Side-chain preferences of a minibinder modelled against HPr

The target was HPr from Coriobacteriaceae, the phosphocarrier protein of the bacterial phosphotransferase system.

Target sequence: MLEFSHRIGDPEGLHARPVAQIAAEARKWSSDIIIGCAGRSVSARDLMALMALGAHQGDTLDVIVEGEDERAAAEGIRRALSL

Starting sequence of the 73-residue minibinder: NRKVRRLRRAVRNLRTAVRAHRARPTLRSRRRVSSRFDDVIDADVSDDPSTAADEVIIGGLFDEFVDALNLFF

Modelled complex:
Amino acid sequence: MLEFSHRIGDPEGLHARPVAQIAAEARKWSSDIIIGCAGRSVSARDLMALMALGAHQGDTLDVIVEGEDERAAAEGIRRALSL
Amino acid sequence: NRKVRRLRRAVRNLRTAVRAHRARPTLRSRRRVSSRFDDVIDADVSDDPSTAADEVIIGGLFDEFVDALNLFF
Repeated sequence: MLEFSHRIGDPEGLHARPVAQIAAEARKWSSDIIIGCAGRSVSARDLMALMALGAHQGDTLDVIVEGEDERAAAEGIRRALSL
Repeated sequence: NRKVRRLRRAVRNLRTAVRAHRARPTLRSRRRVSSRFDDVIDADVSDDPSTAADEVIIGGLFDEFVDALNLFF
């Protein structure tokens, strides 16, 4: 199990483009990837749930990654979030 | 080339489904849109080899995908 936090820097927050990128990245890996924000947690594979988080600039996303490929998956998600 | 063709088709099908849903919002049409999201993502995660020119095209198709998401949401 790997955990990390990411503070959203994008002025538009967690809008359609980063959501699409995160969901695509999450589906490349077998690991479970959970993204939490403000007491809500969703699967990173679930594009519609990610949109529903409504995270804004300055919000902190808590990411939990667990699985056989968790290191690579976490690296990929971290990179996707930094875009 | 193969990834480009798959992605172009998947995005076209998604845009069609989103437009149909917007015109006639039903549970069935919403499910169709959801399935088309999956098709686009499956096409996008393919590891087929691509050139720099292909990557430009793929980026543009991803932009169209994002536009379709904005129309739906």

The site on HPr was mostly helical. It combined small alanines (A16, A20, A23, A24) and larger hydrophobic residues (L47, M48, M51) with the polar Q21 and the basic R17, R27 and K28, while R45 lay in a loop. The binder engaged it mainly through helices 2 and 3. All structures and changes in binding were computed by structure prediction, and none was measured experimentally. At each step, a mutation was made in the best design so far, termed the baseline, and compared with it.

1. V45Y was disfavored by the calculation. In binder helix 2, V45 had rested against target A24 and K28. The tyrosine variant could not be placed reliably, so its contacts were unknown, although the ring may have been too large for this position. The starting design remained the baseline.

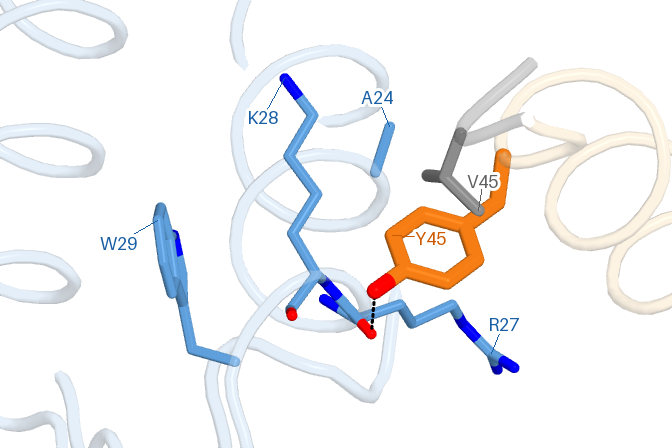
V45Y beside target A24, R27, K28 and W29, with the old side chain in gray, the new one in orange and target residues in blue. Dashes in these pictures mark polar contacts in a single prediction; the text follows the consensus of the predictions, so the two can differ.

2. F72V left predicted binding essentially unchanged and was not kept. The phenylalanine in binder helix 3 had lain against target M48, which the shorter valine only grazed. Close packing from this position therefore appeared to contribute little.

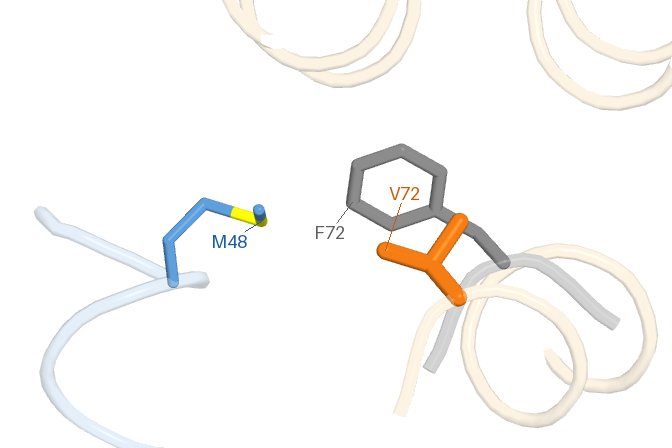
F72V beside target M48.

3. The calculation was indifferent to V66L. Like valine, leucine at this helix 3 position contacted target A16 and R17. Elsewhere, binder S34, D38 and I41 gained packing against target M48, R27 and A20, respectively, while binder V45 lost contact with target K28 and binder F62 with target Q21. These shifts may have offset one another, and valine was retained.

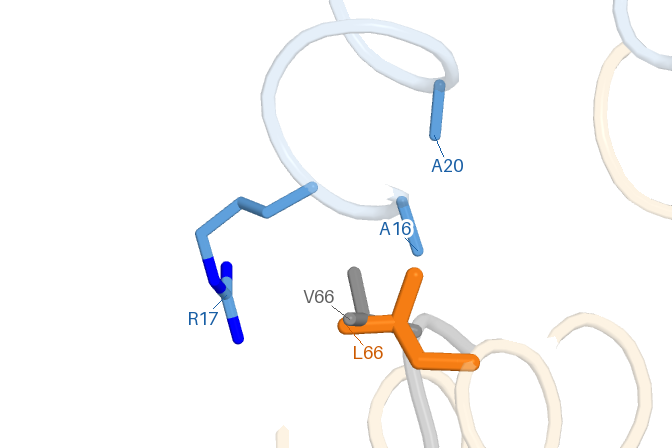
V66L with target A16, R17 and A20.

4. I41L was strongly favored by the calculation and entered the baseline. Isoleucine in binder helix 2 had contacted target A24 and R27. Leucine kept these partners and also reached A23 and L47, while binder F65 gained contact with target L47. The two side chains are the same size, but leucine branches farther from the backbone, which probably let it fill the hydrophobic space between the target's alanines and L47 more completely.

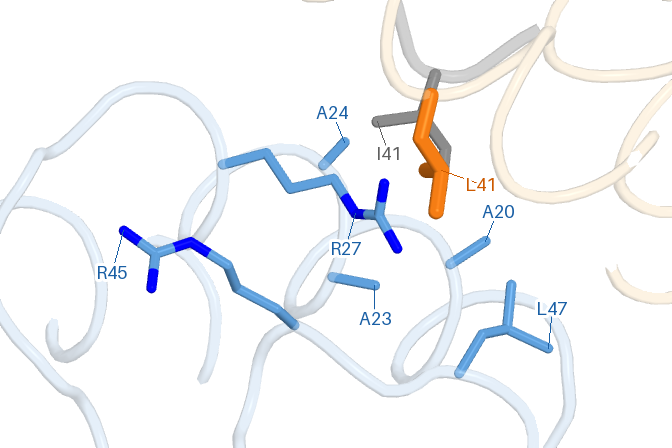
I41L among target A20, A23, A24, R27, R45 and L47.

5. The calculation favored N1S, which was carried forward with I41L. Neither asparagine nor serine in the binder's N-terminal loop made a persistent contact with HPr. Binder V45 regained packing against target A24, but the contacts did not explain how the mutation produced its benefit.

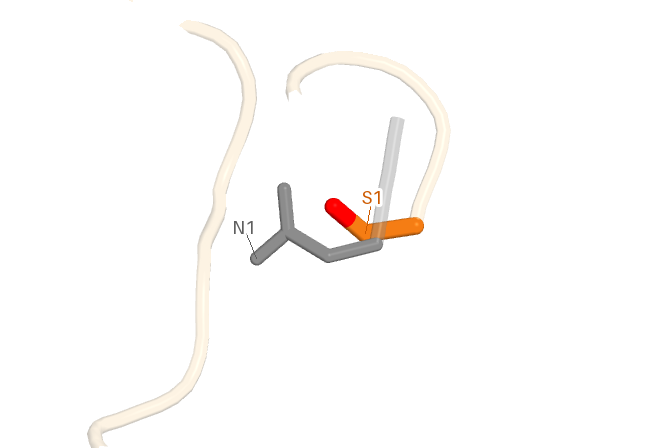
N1S, with no target residue near enough to be drawn.

6. D42E was neutral in the calculation and was not adopted. In the baseline, D42 of binder helix 2 formed a salt bridge with target R27, and glutamate preserved it. The pairing apparently tolerated an extra methylene group without profiting from the longer reach.

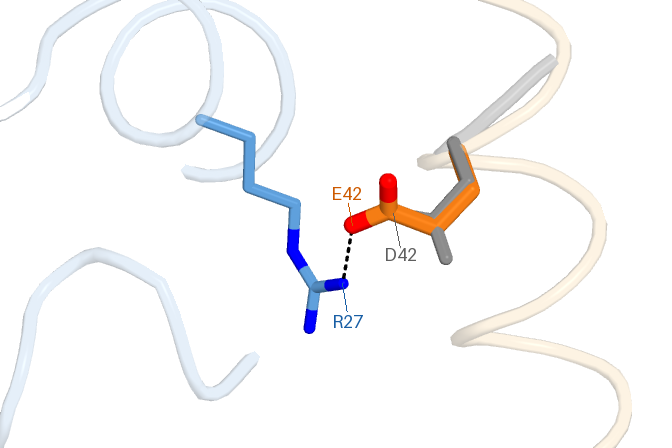
D42E beside target R27.

7. L41W was strongly disfavored by the calculation. Tryptophan met the same target residues as leucine, namely A23, A24, R27 and L47, and binder V66 gained contact with target A16. However, binder D42 lost its salt bridge to target R27, and binder V45 lost its packing against target A24 and R27. The bulky indole probably held the adjoining part of helix 2 away from HPr. Leucine stayed in the baseline.

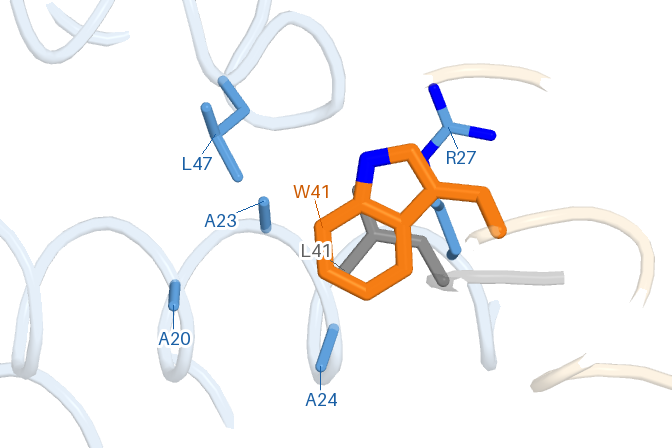
L41W among target A20, A23, A24, R27 and L47.

8. F72Y made no appreciable difference to the prediction, and the baseline stood. Tyrosine lay against target M48 as phenylalanine had. Together with step 2, this suggested that binder position 72 accepted either a smaller side chain or an added hydroxyl group at little cost.

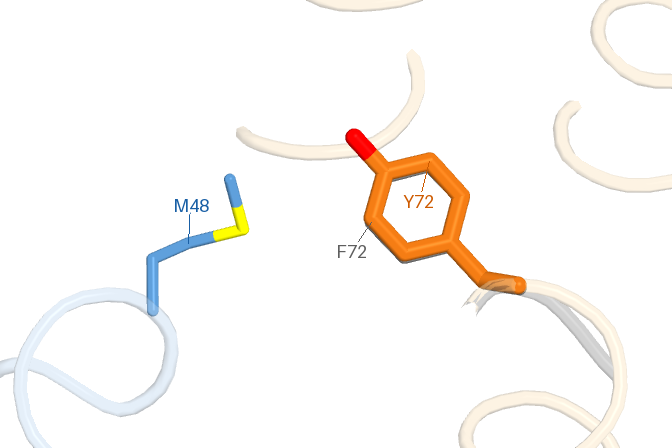
F72Y next to target M48.

9. The calculation strongly disfavored D63W, so aspartate was kept. D63 in binder helix 3 had formed a salt bridge with target R17. Tryptophan packed against that arginine instead, and binder V45 lost contact with target A24. An aromatic surface seemed a poor substitute for a negative charge opposite the guanidinium group.

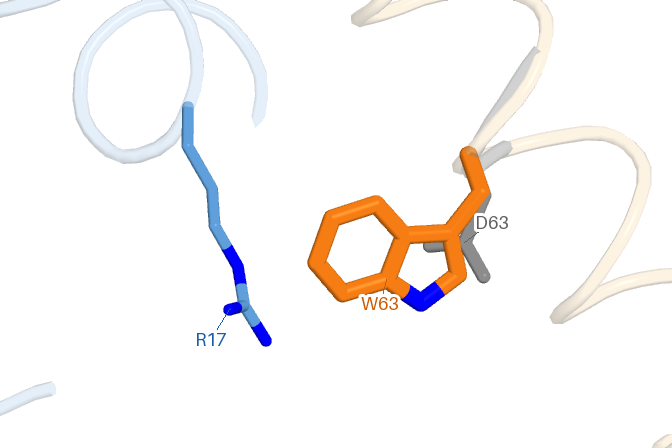
D63W beside target R17.

10. F73I was disfavored by the calculation and set aside. From the binder's C-terminal loop, phenylalanine had spanned target L47, M48 and M51, whereas isoleucine reached only the methionines. Binder L41 also lost contact with target L47, although binder V66 gained contact with target A16. The broad ring probably covered this hydrophobic patch better than a shorter, branched side chain could.

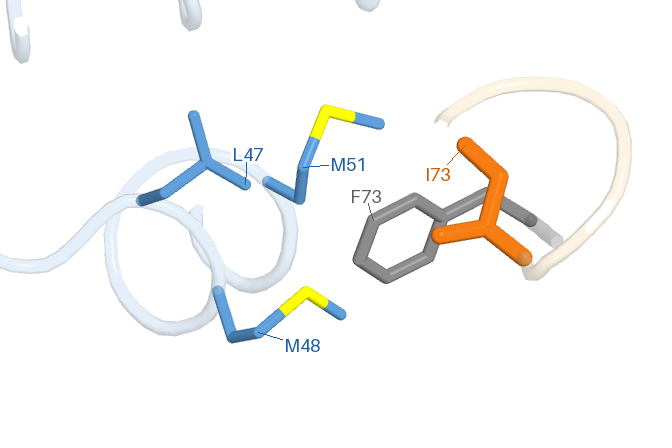
F73I with target L47, M48 and M51.

11. V66M was heavily disfavored in the calculation, leaving the baseline unchanged. Valine had contacted target R17, and methionine reached both R17 and A20, but the neighboring binder residue F65 lost its packing against target L47. Because leucine had been tolerated in step 3, albeit on an earlier baseline, added bulk alone was an unlikely cause. The longer, more flexible methionine may have disturbed the seating of helix 3.

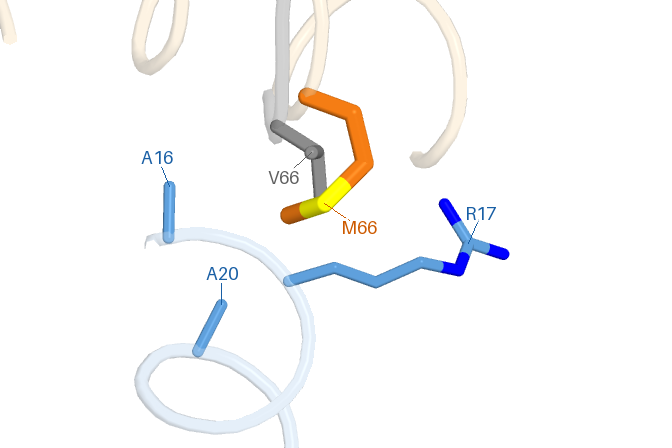
V66M with target A16, R17 and A20.

12. The calculation disfavored F62I, and phenylalanine was retained. Its ring had extended from binder helix 3 to target A20 and Q21, whereas isoleucine made no lasting contact with HPr. Since alanine projects little from a helix, a large binder side chain was probably needed to reach this surface.

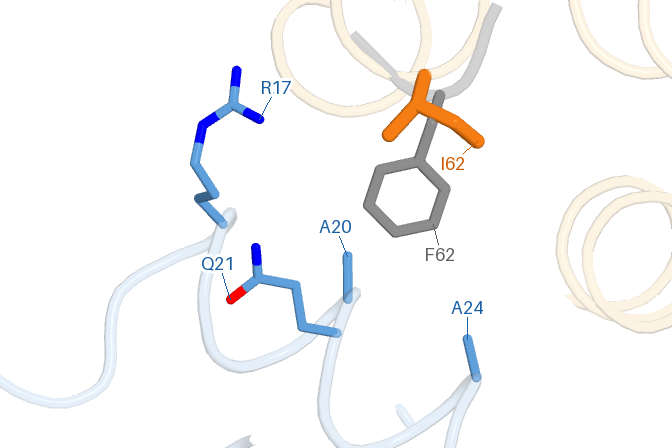
F62I with target R17, A20, Q21 and A24.

13. S34I was disfavored by the calculation and was not carried forward. Serine in binder helix 2 had only brushed target M48. Isoleucine packed against it, and binder V66 gained contact with target A16. These added contacts did not account for the poorer outcome.

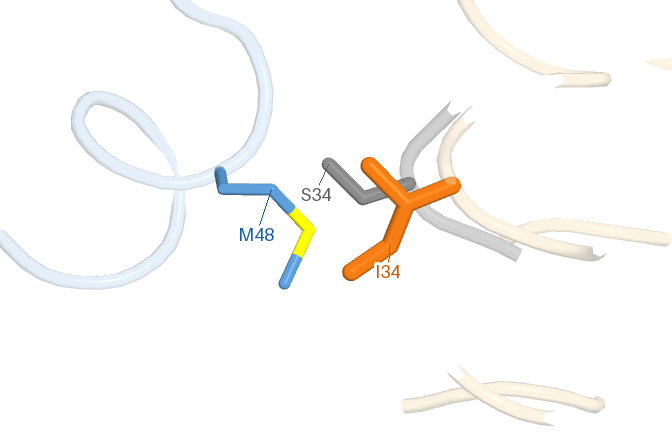
S34I beside target M48.

14. For D63L, the calculation was strongly unfavorable, and the baseline kept its aspartate. The salt bridge to target R17 gave way to a marginal contact from leucine. An aromatic and an aliphatic replacement had now both incurred a large predicted penalty, pointing to the lost charge pair as the likely common cause.

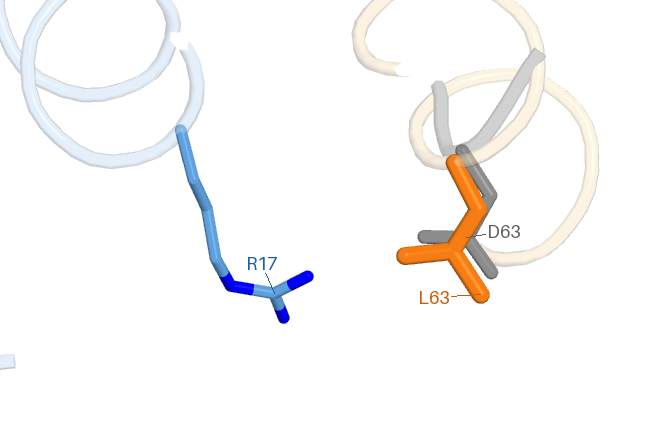
D63L next to target R17.

15. S34V was disfavored by the calculation, so serine remained. Valine made closer contact with target M48 than serine had, and binder V66 again reached target A16, but binder F73 lost contact with target L47. That loss had not occurred with S34I and could not explain both results. Valine and isoleucine both branch at the β-carbon, a shape that may have fitted poorly at this point in the helix.

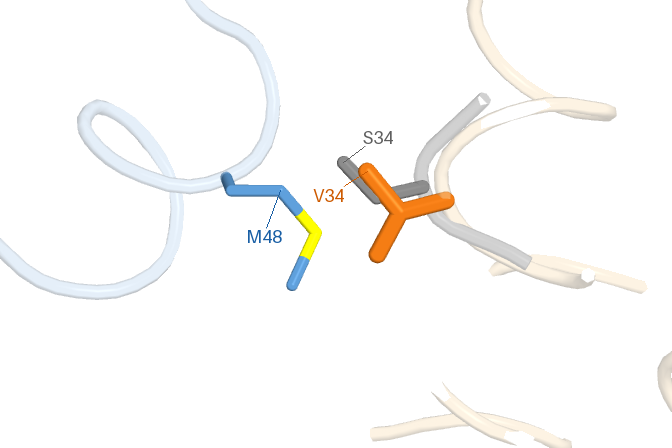
S34V next to target M48.

16. The calculation favored F37I, which joined the baseline. In binder helix 2, both phenylalanine and isoleucine lay against target L47 and M48, so the contacts alone did not explain the gain. The smaller aliphatic side chain may have fitted this hydrophobic surface more comfortably than the rigid ring.

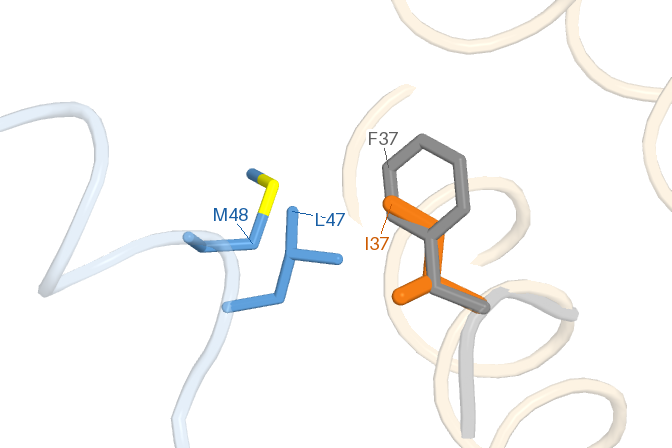
F37I with target L47 and M48.

The best design overall was N1S+F37I+L41 in composition, reached by the mutations N1S+F37I+I41L. It was strongly favored over the starting design by the calculation, and its interface was predicted with confidence.

Final sequence: SRKVRRLRRAVRNLRTAVRAHRARPTLRSRRRVSSRIDDVLDADVSDDPSTAADEVIIGGLFDEFVDALNLFF

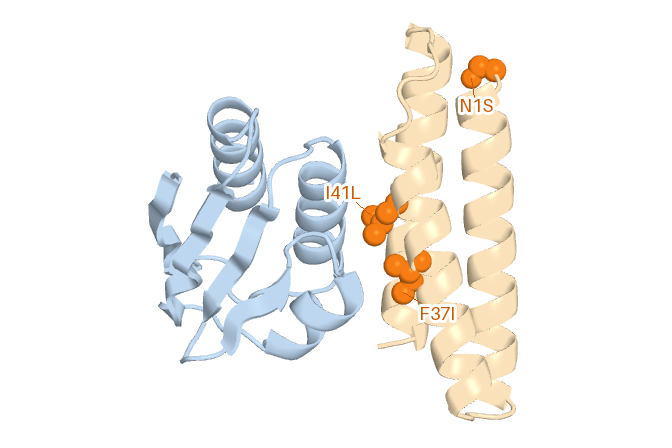
The final complex, with the target in pale blue, the binder in pale orange and the side chains changed by N1S+F37I+I41L as orange spheres.

Taken together, the predictions favored a binder that covered the alanines and the L47, M48 and M51 patch of HPr with well-fitted hydrophobic side chains, while pairing target R17 and R27 with acidic residues. On binder helix 2, this meant leucine at 41, isoleucine at 37, valine at 45 and serine at 34, with D38 and either aspartate or glutamate at 42 facing target R27. On helix 3 and the terminal loop, it meant aspartate at 63 opposite target R17 and phenylalanine at 62 and 73. Binder position 66 accepted valine or, in the starting design, leucine, and position 72 was permissive. Binder F65 and L69 also packed at the interface but were never varied, and serine was preferred at position 1 for no evident reason.

The predictions argued most strongly against hydrophobic replacement of binder D63, tryptophan at 41 and methionine at 66. They also disfavored tyrosine at 45, isoleucine at 62 or 73, and β-branched hydrophobic residues at 34. Predicted binding to this site thus appeared to depend more on matching shape and charge than on adding hydrophobic bulk.